Mutating a nanobody against an MpsC domain protein

One glutamine, lying on a strand of the target, was touched by every CDR loop of the starting nanobody. Around it spread a surface of mixed chemistry, with a leucine and a valine, an arginine and a lysine, and several acidic side chains. The target was a Bacillota protein annotated as a Na+-translocating membrane potential-generating system MpsC domain-containing protein, possibly just one domain of it.

Target sequence: MKQRHPQARQKMSRIIDEIGAALFACGATEVSLRLKKEPEGLRLLVQSDYTAEHRPKLERLSKLLQPEIRDPALAETFWELAGADLAHDTSELALVGQILDGAHVAIEDAGVSMDLFVAR

Starting nanobody: DVQLVESGGGLVQAGGSLRVSCAASGRTSGVQATGWFRQAPGKEREFVAAIGKFGAEKYYADSVKGRFTISRDSAKNTVYLQMNSLKPEDTAVYYCAATSSFDYDELTNPSEYLYWGQGTQVTVSS

Structure prediction before any mutation:
């Protein structure tokens, strides 16, 4: 019996949408995105500017993308319910952080970069 | 269409420090990353460090990690390479180069860089 892969392309499409919106909300004027297909999954490289007044918001985004605890079973449950009205205490960015299989975020004075990964 | 001018090279004793600069001008809007390469006599040009357009991604060759720091002043459109704990093996002509890539798999490859400066000599004496 074959197990079906999680739908990495659908997850990544949602991640791109949410990351772009979040960066523009942090004052970005240019967001560069490069999506790469790898043998083990999909990788998204991001570089962007932001405005200094929004750095605290950007740091909160970074924490949500890199949760201390990822629960693969919970992440799959949230993804399976993505079309449903998810209840209280769920944010779009918290969902993104839970469905990512890897994340690295670097914030500097004038810019931010991300290396985001979803396994197949 | 992109002009790159290096400066700050010179003679320094081993263990010393030196900062080289790369000033960019022209149609720089398509530049996504700036790299430093070096070439010693009789050797191939080798990757040293690279920095993304907004200064957040920084990459270093293993031979310089912990000793060299790349940085960017976006207001001056200038990239810096701070070289500390210099060794005679660091003696080379240092070149800056510009690319439209910000993919770290491509940044170490000189063929990905379309624009190059003329270079600045760094000499480290024992």

Every structure and binding verdict here came from computation, with no experiment behind it. Residues are numbered sequentially along each chain, without an antibody numbering scheme.

That glutamine was the target's Q47. From CDR1, the binder's Q32 hydrogen bonded to it and to target S32. CDR2 brought K53, F54, A56 and E57 to the site, while CDR3 brought F102, Y104 and the acidic D103, D105 and E106. A script chose mutations in the binder, and each variant was compared with the parent sequence, meaning the best design up to that point.

The first variant, G55->Y/F102->Y, came back with far lower predicted affinity than the parent sequence. In CDR2, G55 had only grazed target E108, whereas F102 in CDR3 had rested on target S32, L33, R34, L45, V46 and Q47. The variant could not be placed reliably on the target. Either added bulk at the glycine or a new hydroxyl on the ring might have been responsible.

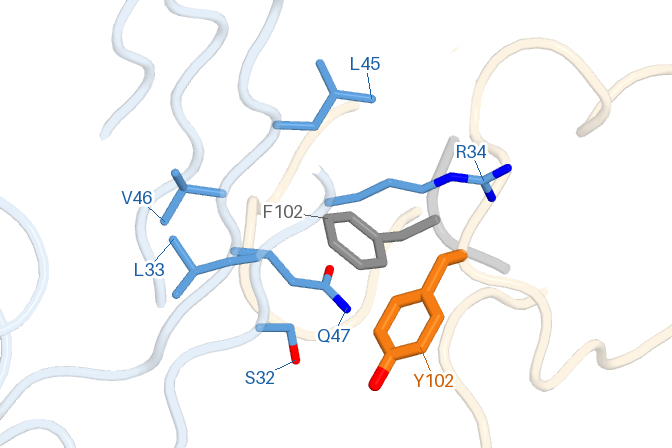
F102->Y laid onto the parent's pose by target S32, R34, L45 and Q47, with the old side chain gray, the new one orange and target residues blue. Here and below, any dashes link polar atoms that lie close in one sampled model; the text follows the consensus of the predictions, so the two can differ.

Carrying F54->L/E57->D, the binder was predicted to bind far worse. The CDR2 ring of F54 had covered target E30, Q47, S48 and D49, and E57 had leaned on target S113. No dependable pose emerged. Leucine offers less flat surface and aspartate less reach, but their effects could not be separated.

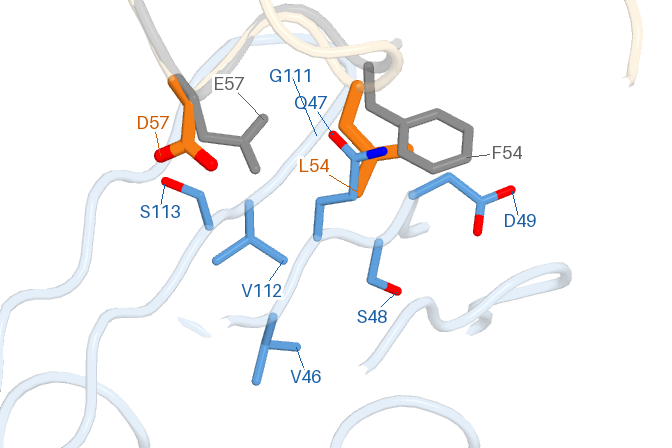
F54->L/E57->D overlaid on the parent's pose, near target Q47, S48, D49 and S113.

Predicted affinity after D103->Q stood far below that of the parent sequence. This CDR3 aspartate had formed salt bridges with target R34 and K36 and lain against L45. With a longer, neutral side chain there, the binding mode became uncertain. Losing the charge beside a basic patch plausibly contributed, though shape may also have mattered.

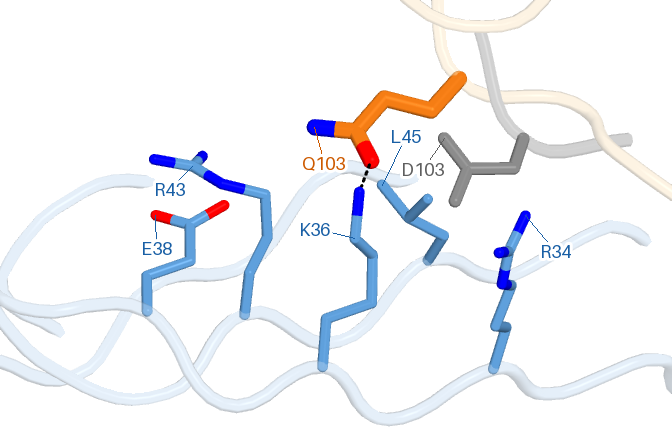
D103->Q with target R34, K36, E38 and L45.

Y104->V appeared unfavorable to predicted binding. The CDR3 tyrosine had rested against target L45, while valine made no lasting contact, probably because it was too short to reach.

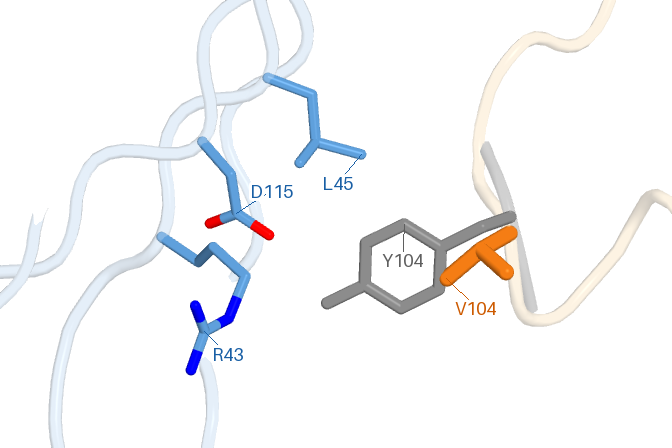
Y104->V beside target R43, L45 and D115.

With F102->Y alone, modelled binding fell steeply. The phenylalanine's broad contact from target S32 through to Q47 gave way to an unresolved pose. One hydroxyl was therefore sufficient, without G55->Y, suggesting that the ring sat too snugly to accept an extra polar atom.

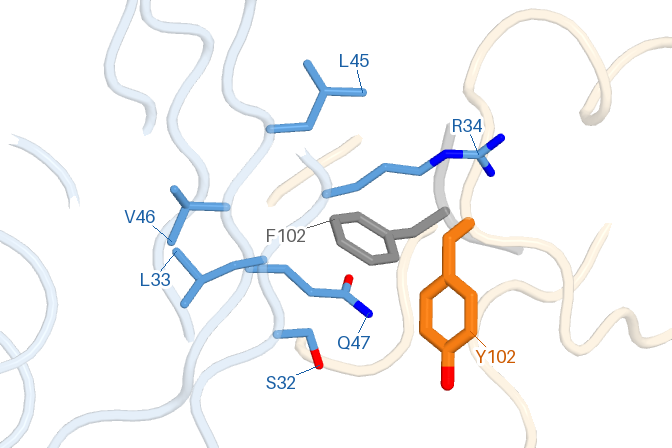
F102->Y superimposed on the parent's pose among target S32, L33, R34, L45, V46 and Q47.

Against the target, the K53->S variant was predicted to perform far worse than the parent sequence. In CDR2, K53 had paired with target E30 and made a backbone hydrogen bond to Q47. The variant found no convincing placement. Serine keeps the backbone, so the missing charge and reach were the likelier cause.

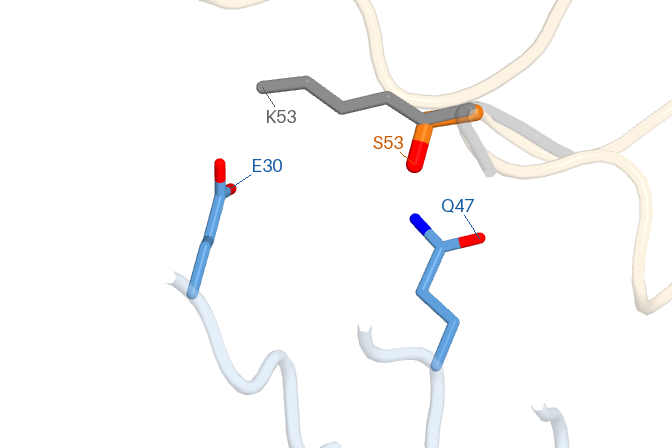
K53->S set on the parent's pose, with target E30 and Q47.

For K53->Y/D103->Y, the affinity prediction was sharply down. Both original residues had faced opposite charges, K53 at target E30 and D103 at R34 and K36. Tyrosines could not supply those salt bridges, and the model produced no trustworthy complex.

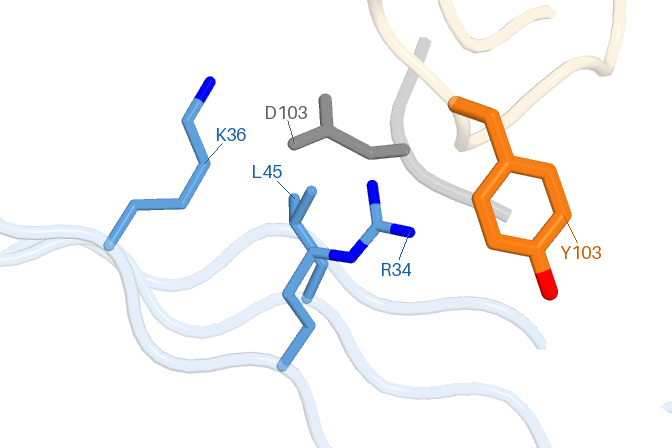
The D103->Y mutation next to target R34, K36 and L45.

With D103->V/Y104->A, the binder was expected to bind worse than the parent sequence. V103 still nestled against target R34, K36 and L45, without the salt bridges, and A104 lost the tyrosine's contact with L45. A pose survived here, unlike with glutamine at 103, so charge was not the whole story. A compact side chain may simply have fitted better.

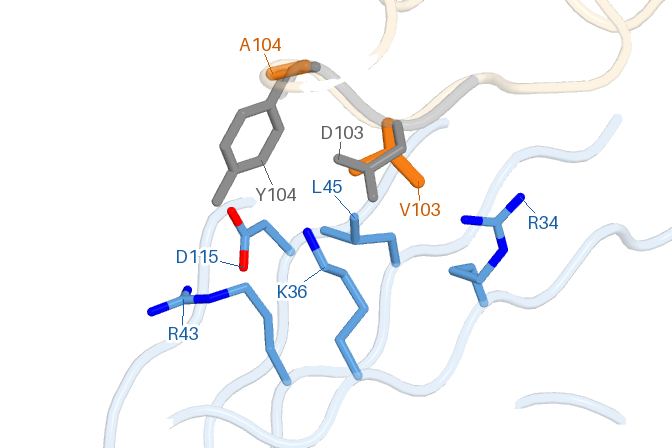
D103->V/Y104->A near target R34, K36 and L45.

Computed affinity after G52->K/F54->V lay far below the parent's. G52 in CDR2 had just brushed target Q47, and F54 had spread over E30 and Q47 through D49. No clear pose remained. Lysine may have crowded the loop, or valine may have covered too little of the ring's footprint.

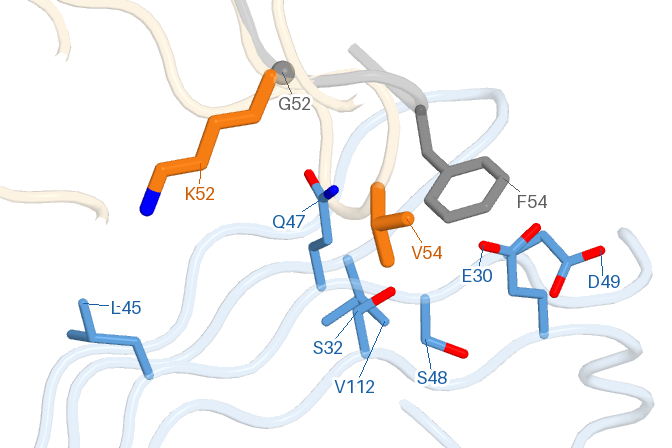
G52->K/F54->V laid over the parent's pose, near target E30, Q47, S48 and D49.

Q32->L/Y104->R seemed to weaken predicted binding. In CDR1, L32 kept the backbone hydrogen bond to target Q47 but lost the glutamine's side-chain bonds to S32 and Q47, which leucine cannot make. R104 gave up the contact with target L45 and found no stable replacement. Either loss could have contributed.

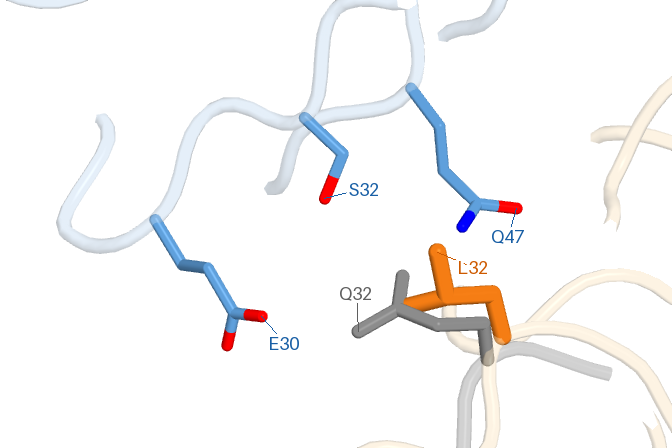
The Q32->L mutation facing target E30, S32 and Q47.

When K53->Q/F102->W was introduced, predicted binding dropped a long way. Glutamine removed the charge that had met target E30, and tryptophan enlarged the ring lying between target R34 and L45. The pose was too uncertain to reveal new contacts, and both positions had already proved sensitive alone.

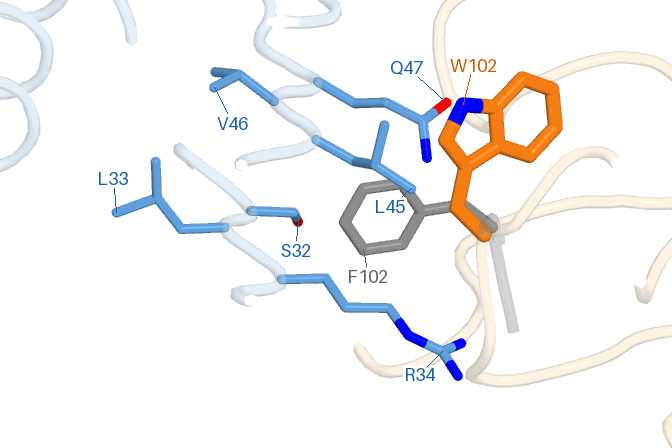
The F102->W mutation among target S32, R34, L45 and Q47.

The S101->E/F102->V variant fared far worse than the parent sequence in the prediction. S101 in CDR3 had been at the fringe of target R34, so a glutamate might have paired with it, but no credible pose formed. Valine may have left much of the F102 footprint empty, although the pair did not isolate that effect.

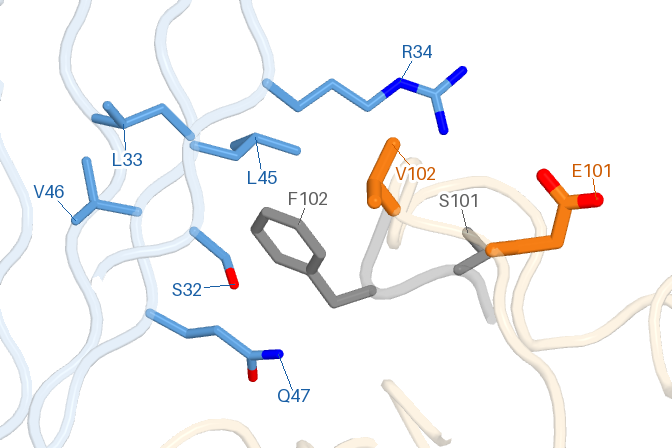
S101->E/F102->V placed on the parent's pose, by target S32, R34, L45 and Q47.

F102->A returned a much lower predicted affinity. Trimming the ring to a methyl group removed most of what had lain across target S32 to R34 and L45 to Q47, and the binder no longer settled convincingly. Together with the tyrosine result, this pointed to a close fit for phenylalanine.

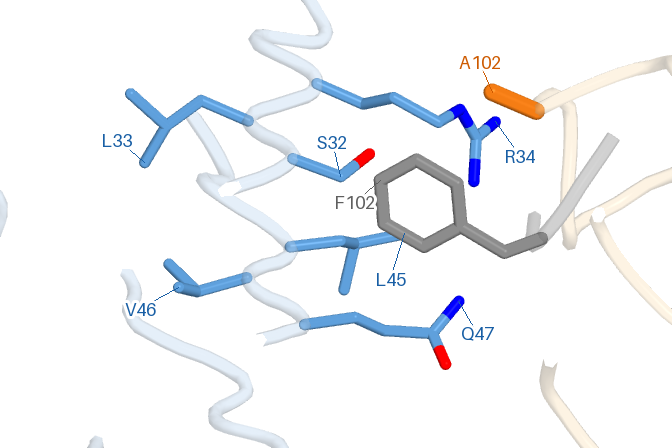
F102->A against target S32, L33, R34, L45, V46 and Q47.

Carrying T99->S/Y104->R, the binder was predicted to bind better, and this became the parent sequence. Position 99 in CDR3 held no persistent target contact before or after, and R104 again lost the contact with target L45. The contacts did not explain the gain. Y104->R had also appeared in a weaker variant alongside Q32->L, and neither new mutation was tested alone, so neither could take the credit.

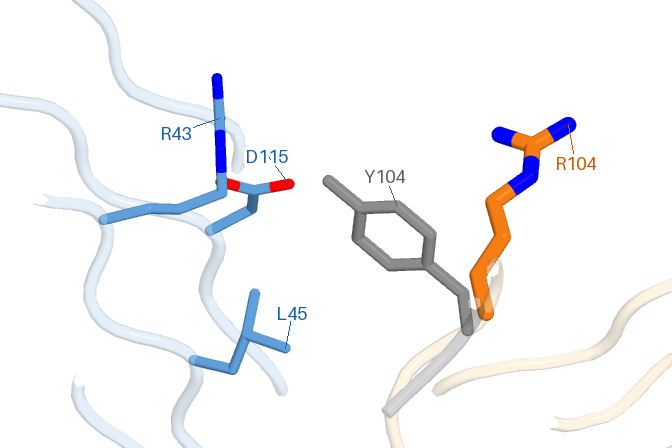
The Y104->R mutation near target R43, L45 and D115.

Modelled affinity after E57->L stood above that of the new parent sequence, and the mutation was carried forward. In that parent, the CDR2 glutamate had both touched target S113 and hydrogen bonded to it. Leucine kept the packing and gave up the bond. Perhaps a nonpolar side chain was easier to bury there than a carboxylate, which must shed water.

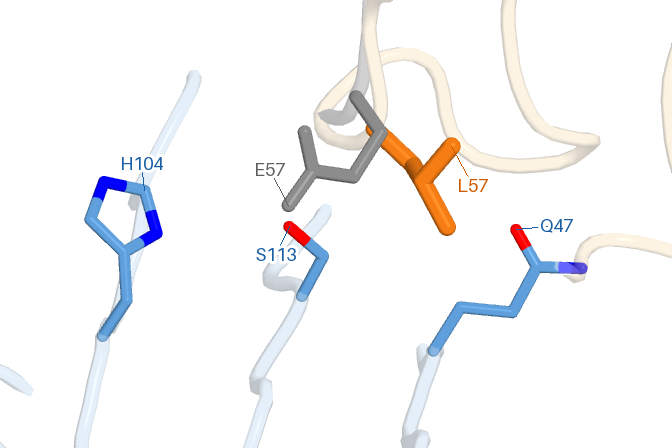
E57->L with target Q47, H104 and S113.

F102->K/D105->Y looked strongly unfavorable to predicted binding. Lysine replaced the central ring with a positive charge beside target R34, and tyrosine removed the CDR3 salt bridge from D105 to target K36. The complex could not be modelled with confidence. The change at 102 was a natural suspect, but it was not isolated.

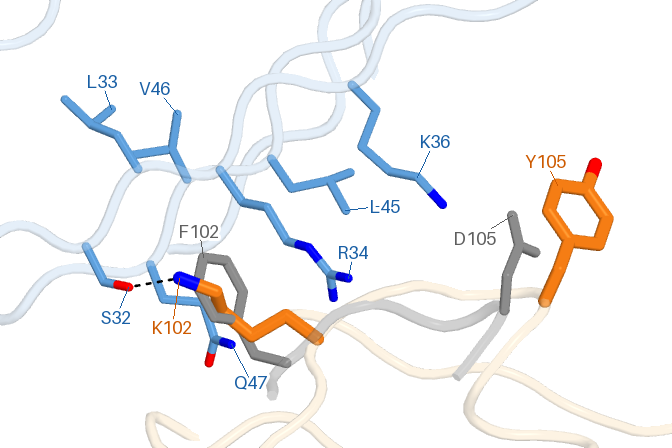
F102->K/D105->Y by target R34, K36, L45 and Q47.

On making K53->Y/A56->K, computed binding went far down. K53 had held target E30, and the small A56 in CDR2 had tucked against target E108, G111, V112 and S113. No reliable arrangement was found. Lysine at 56 may have been too large despite the nearby glutamate, though losing K53 could have sufficed.

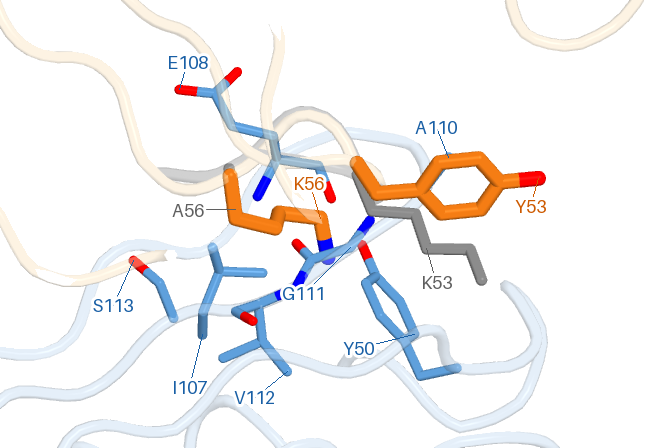
K53->Y/A56->K overlaid on the parent's pose, near target E108, G111, V112 and S113.

The D105->E variant was predicted to perform on par with the parent sequence, which stayed unchanged. Both acids bridged to target K36 and both sat near the like-charged E38, so the extra methylene apparently changed little.

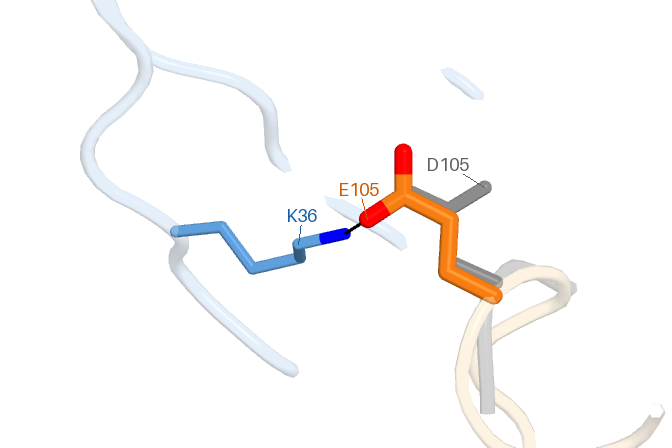
D105->E beside target K36.

The best design overall carried E57->L/T99->S/Y104->R. It was predicted to bind far better than the starting nanobody, with a confidently modelled interface.

Final nanobody: DVQLVESGGGLVQAGGSLRVSCAASGRTSGVQATGWFRQAPGKEREFVAAIGKFGALKYYADSVKGRFTISRDSAKNTVYLQMNSLKPEDTAVYYCAASSSFDRDELTNPSEYLYWGQGTQVTVSS

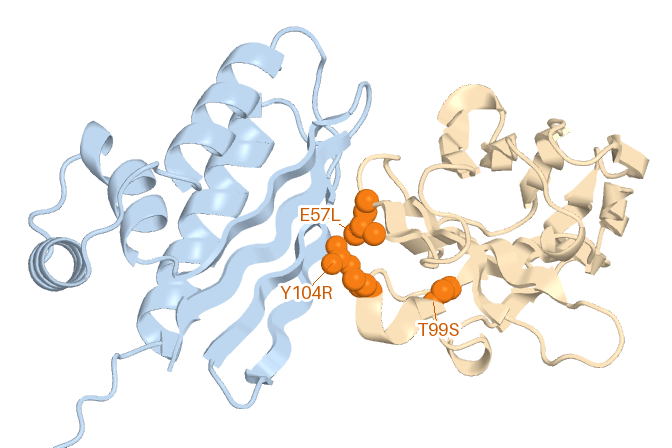
The final complex, with the target pale blue, the binder pale orange and the side chains that differ from the start as orange spheres.

For this target, the predictions favored a binder with phenylalanine at 102, lying across the strands that carry target R34 and L45, and lysine at 53 facing target E30. They favored aspartate at 103 and accepted either acid at 105, both meeting target K36, while the untested E106 paired with target R34. Binder Q32, F54 and A56 supplied hydrogen bonds, a flat ring and a small side chain, although the evidence for keeping each came only from paired mutations.

The predicted gains came from leucine at binder position 57, against target S113, and from S99 together with R104, for reasons the contacts left open. The changes to avoid were enlarging or shrinking F102, removing the charge at 53 or 103, and shortening Y104 to valine. Replacing the glycines at 52 and 55 with large residues also looked risky, though neither was tried alone.